Target, small ribosomal subunit protein bS6 from Bacillota: MVNKYESIFIISPEVSEDDTKAIVEKIKGVIESHGQLESIDEWGKRKLAYPIKYHNEGYYVLVNFSSEPNFPHELERMYKITDGIIKNIIIKKDK

Starting design, a 75-residue minibinder: DDSGNWSPADLQQFIDAMRGLTAHFYRQYRRAVRAGESPRVARRRYLRRVRLLRALFFRDRPREGRAVERAAARQ

The site was a largely hydrophobic sheet face formed by target I8, I10, W43, Y60, L62, I89 and I91, bordered by charged residues (E6, D41, R46, K87) and the L48–Y50 loop. The binder covered it mainly with helices 1 and 2. All structures and changes in binding were computed, and none was checked by experiment. Each mutant was made from, and compared with, the best design so far, called the reference.

## Mutant 1

A17->V with M18->Y gave a predicted loss. Both helix 1 residues had touched target A49. V17 extended its contact to target K47 and L48, but Y18 found no steady partner, and binder F58 also lost A49. The larger pair may have fitted poorly against the loop.

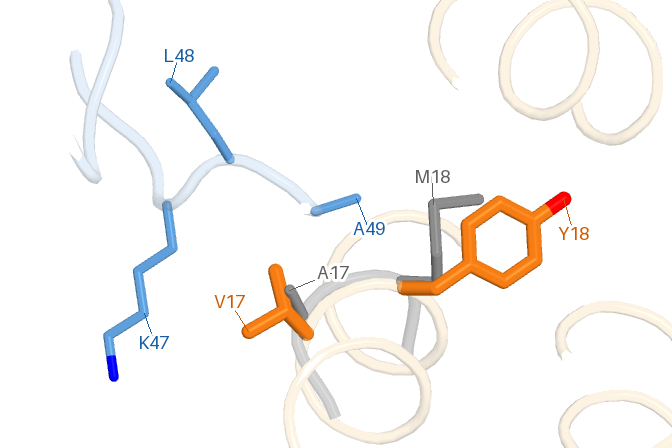
A17->V and M18->Y beside target K47, L48 and A49, with old side chains gray, new ones orange and target residues blue. Only one of the repeated predictions is pictured each time, with dashes for its possible hydrogen bonds; some don't hold up in repeat predictions, and the text doesn't count them.

## Mutant 2

Predicted binding was much weaker with R49->H and F57->K. In helix 2, R49 had formed a salt bridge with target E6, while F57 lay among target I10, Y60 and the loop. The mutant could not be placed reliably. Losing the bridge, putting a charge in hydrophobic surroundings, or both could have been responsible.

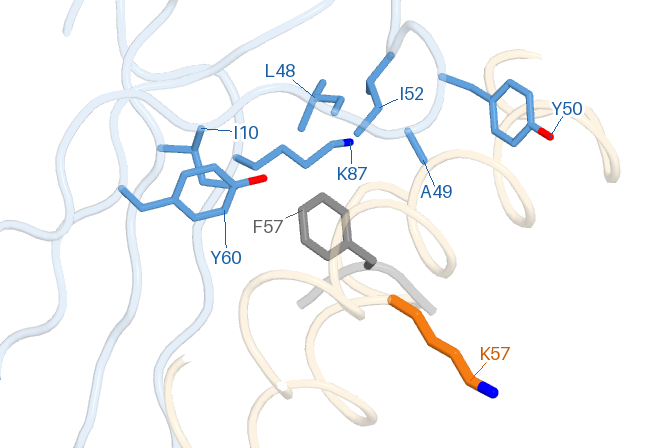
F57->K among target I10, L48, A49, Y50 and Y60.

## Mutant 3

L52->W and F57->M produced a large predicted loss. Binder L52, in helix 2, had rested against target E6, I8, I89 and I91. No dependable binding mode emerged. Tryptophan may have been too bulky for the sheet, although its effect was not separated from that of M57.

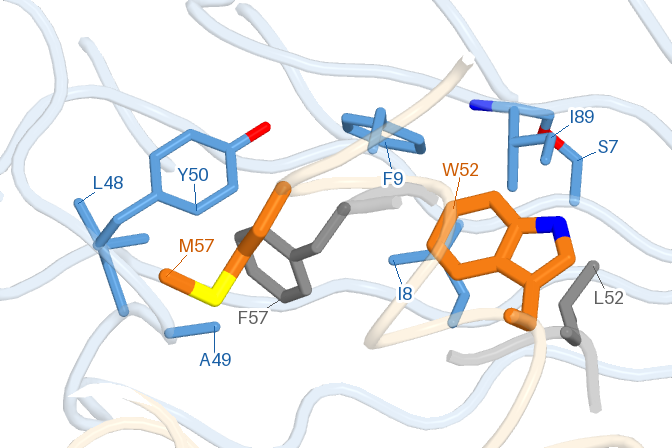
L52->W and F57->M laid onto the reference pose, near target I8, A49, Y50 and I89.

## Mutant 4

The predicted effect of L21->F with L53->E was negative. In helix 1, F21 retained the leucine's contacts with target R46 and Y60. In helix 2, E53 lost the contact with target W43, plausibly because a carboxylate suits an aromatic surface poorly.

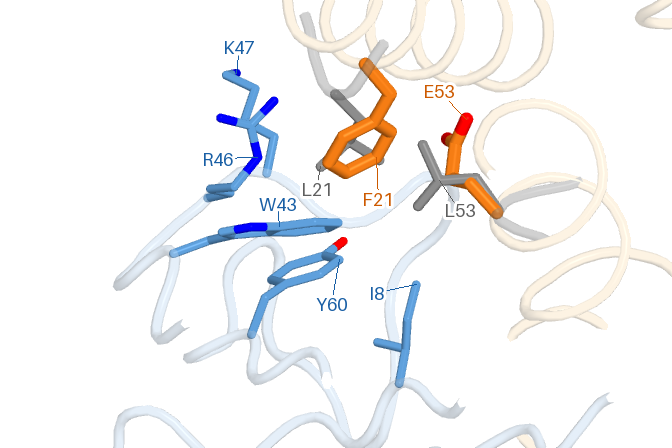
L21->F and L53->E near target I8, W43, R46 and Y60.

## Mutant 5

F14->A gave a large predicted gain and was carried forward. The helix 1 phenylalanine had pressed against target A49 and Y50, whereas alanine only grazed A49, and binder A17 lost its contact there. Reduced contact does not itself explain the gain, but the ring may have crowded the loop.

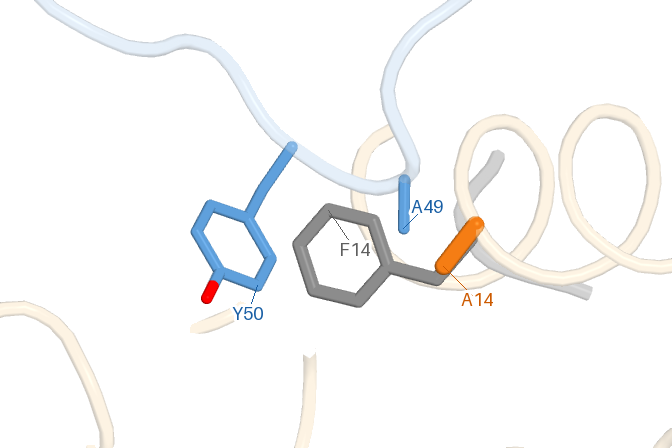
F14->A beside target A49 and Y50.

## Mutant 6

With A14->F and F58->I, the design was predicted to bind worse. F14 regained target A49 and Y50, while position 58 in helix 2 lost both. A new salt bridge between binder D60 and target K87 did not compensate. The result was consistent with crowding at position 14, though I58 may have contributed.

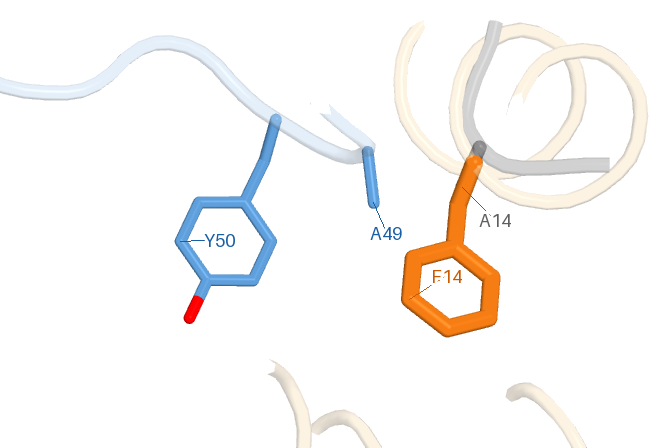
A14->F beside target A49 and Y50.

## Mutant 7

D10->Q, L52->M and L53->V together made predicted binding stronger, and all entered the reference. Binder position 10 had no steady target contact before or after. M52 kept the leucine's partners, while V53 only brushed target I8, where L53 had contacted I8 and W43. Elsewhere, binder A17 and R48 gained contacts, and M18, H24 and F25 lost some. A flexible methionine beside a smaller valine may have let helix 2 settle differently.

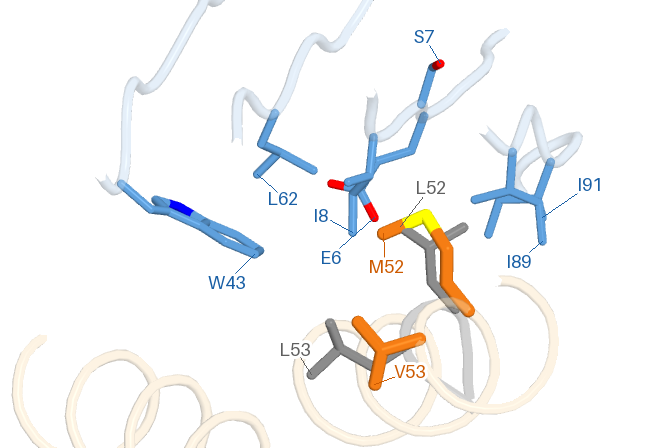
L52->M and L53->V against target E6, I8, W43, I89 and I91.

## Mutant 8

F25->L with E64->F brought a predicted gain, and both were kept. L25 in helix 1 stayed against target W43. In helix 3, F64 reached target Y50, where glutamate had made no steady contact, while binder F58 lost Y50. Binder A17, R49 and V53 gained target L48, L62 and W43, respectively. The new aromatic pairing may have helped, but was not tested alone.

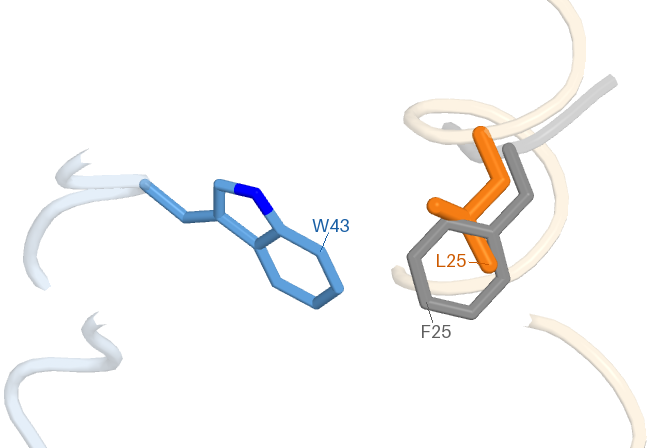
F25->L beside target W43.

## Mutant 9

R54->F and F57->H left predicted binding about the same, so the reference stood. Binder position 54 remained off the interface. H57 lost some hydrophobic contact but kept the backbone hydrogen bond to target Y50 and added a hydrogen bond to Y60. Binder L56 spread onto target I8, I10 and Y60, perhaps compensating.

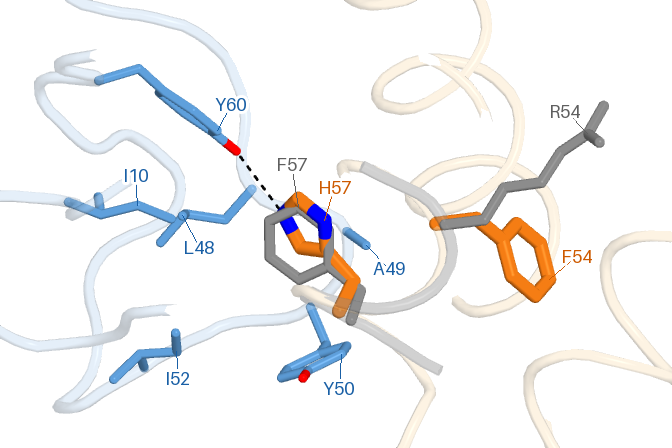
R54->F and F57->H with target I10, A49, Y50 and Y60.

## Mutant 10

The predicted effect of L56->A was roughly neutral. This helix 2 leucine had lain along target K87, N88 and I89. Alanine still touched I89 and made a backbone hydrogen bond to K87, suggesting that the longer side chain was dispensable.

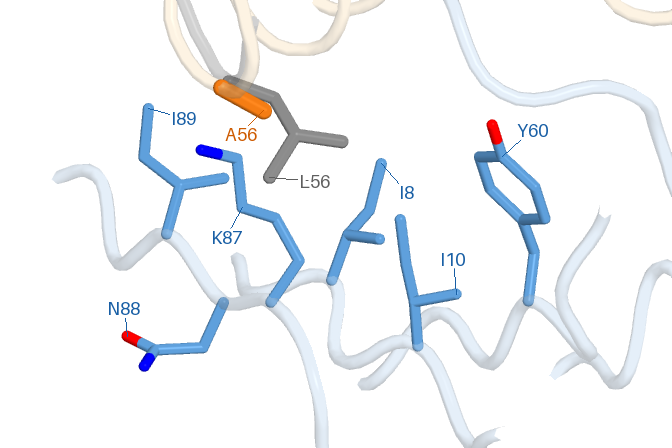
L56->A near target K87, N88 and I89.

## Mutant 11

A55->V made little difference to predicted binding. Valine turned a glancing contact between helix 2 and target I89 into a fuller one. Possibly offsetting this, binder R59 lost I89, and the backbone hydrogen bond between binder A14 and target A49 disappeared.

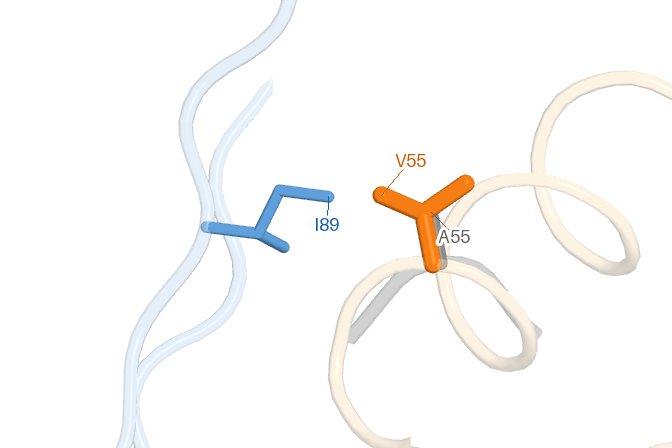
A55->V beside target I89.

## Mutant 12

With F57->A, predicted binding was essentially unchanged. Alanine gave up the ring's broad contact with target I10, Y60 and the loop, only skimming A49, Y50 and K87. Binder L56 again picked up target I8 and I10, so it may have covered for the missing ring.

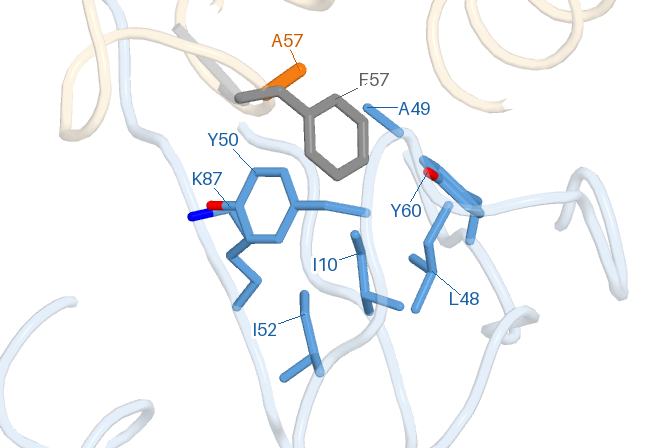
F57->A among target I10, A49, Y50, Y60 and K87.

## Mutant 13

M52->R, L56->D and F64->I caused a large predicted loss. The modelled complex was too uncertain to assign contacts. Charges replaced the two hydrophobic binder residues beside target I89 and would probably be costly to bury, while the ring facing target Y50 was also removed.

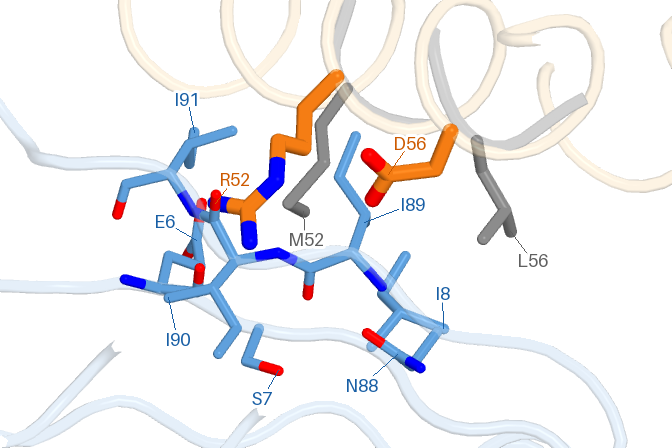
M52->R and L56->D laid onto the reference pose, near target E6, I8, N88, I89 and I91.

## Mutant 14

The combination of A17->M, R59->V and F64->A was predicted to bind much worse. M17 kept target K47, L48 and A49, but V59, in a binder loop, lost target I89, and A64 lost Y50. New contacts, including a salt bridge from binder D16 to target K47, did not make up the difference. Either the shortened side chains or added bulk at position 17 could have been responsible.

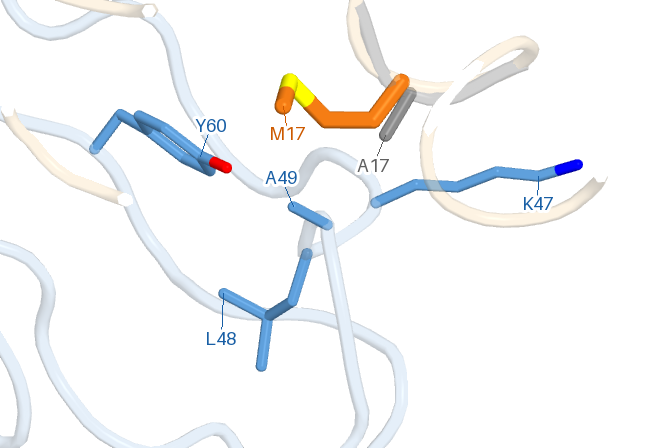
A17->M near target K47, L48, A49 and Y60.

## Mutant 15

R49->I with A55->M yielded no clear predicted change. I49 exchanged the salt bridge to target E6 and contact with L62 for contact with W43, and M55 reached target I91. Added hydrophobic contact may have balanced the lost charge pair.

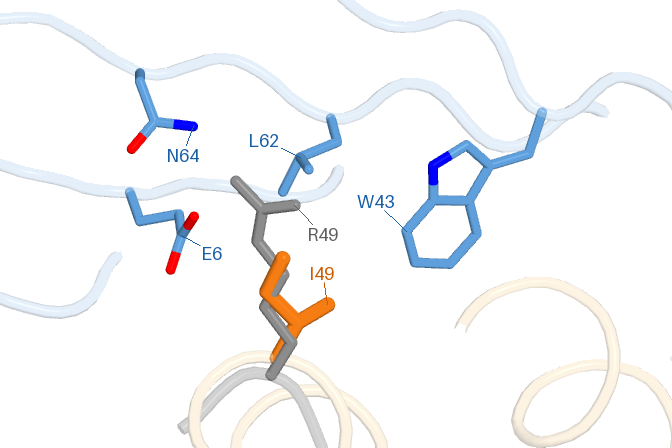
R49->I near target E6, W43, L62 and N64.

## Mutant 16

H24->L and M52->L were together about neutral for predicted binding. In helix 1, L24 stayed against target W43 and R46 without the histidine's hydrogen bond to R46. L52 met the same sheet residues as methionine, suggesting that either side chain fitted there.

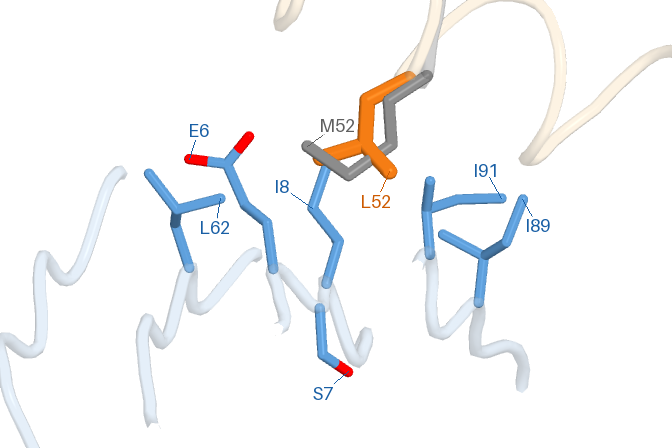
M52->L against target E6, I8, I89 and I91.

## Mutant 17

The predicted effect of L25->S, M52->K and V53->L was strongly negative. No reliable pose was obtained. Serine shortened a side chain that had covered target W43, and lysine put a charge at the position facing target I8, I89 and I91. Both seemed likelier causes than L53, which earlier references had carried.

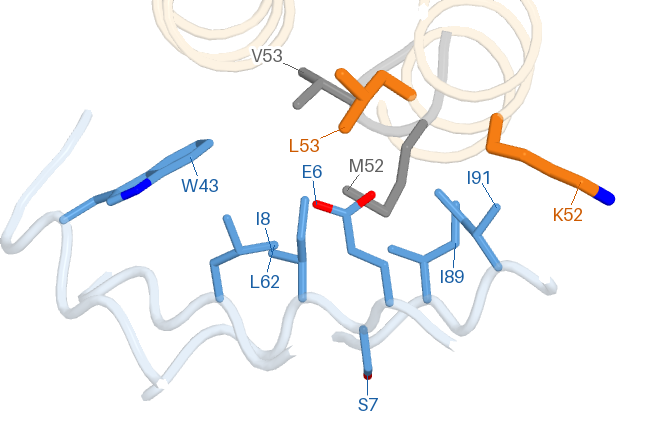
M52->K and V53->L near target E6, I8, W43, I89 and I91.

## Mutant 18

Predicted binding was far weaker with A14->W, L56->E and F57->W. The binder shifted: position 14 left target A49 for E6 and I91, E56 moved to target W43 and R46, and W57 left the loop for the sheet. Binder Q13 lost its hydrogen bonds to target L48 and N56. The tryptophans may have been too large for the original arrangement.

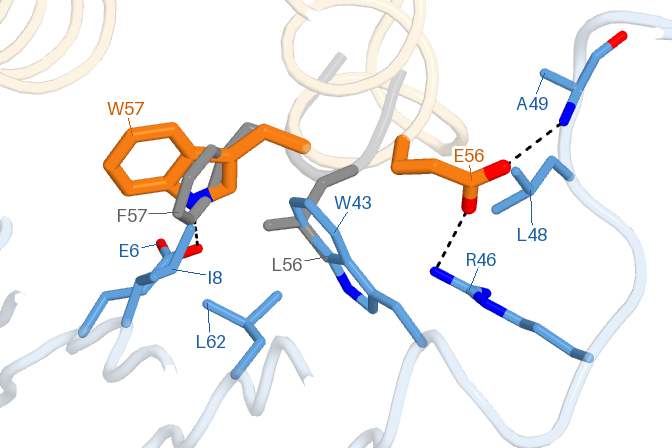
L56->E and F57->W with the reference binder laid onto the new pose, near target E6, I8, W43, R46 and L62.

## Final design

Mutant 8 was the best overall, with a large predicted gain over the start. It carried D10->Q, F14->A, F25->L, L52->M, L53->V and E64->F.

Final sequence: DDSGNWSPAQLQQAIDAMRGLTAHLYRQYRRAVRAGESPRVARRRYLRRVRMVRALFFRDRPRFGRAVERAAARQ

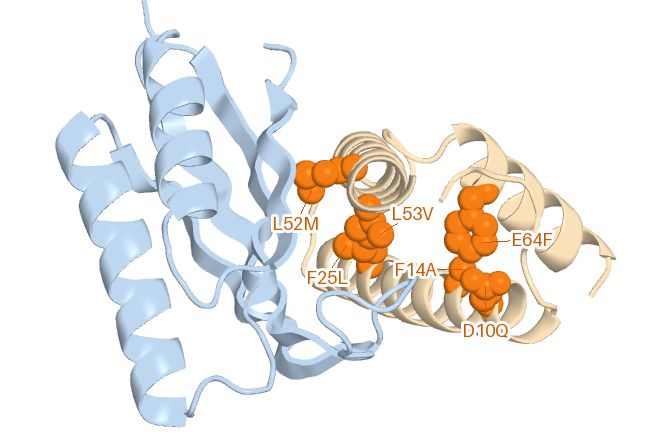
The final complex, with the target pale blue, the binder pale orange and side chains that differ from the start as orange spheres.

At the target's L48–Y50 loop, the predictions favored alanine at binder position 14, the only gain traced to a single substitution. In the final model, its backbone hydrogen-bonded to target A49, with binder Q13 and A17 also holding the loop and aromatic F64 meeting target Y50. Over the sheet, they favored medium-sized hydrophobic side chains: methionine or leucine at binder position 52 against target I8, I89 and I91, and binder L21, L25 and V53 around target W43.

Binder R48, R49 and D60 formed salt bridges with target E6 and K87 at the rim, although R49 was replaceable alongside A55->M. Binder L56 and F57 could each become alanine at little predicted cost. The predictions disfavored combinations that put charges at binder positions 52, 53, 56 or 57, added bulk at 14 or 17, or removed the ring at 64.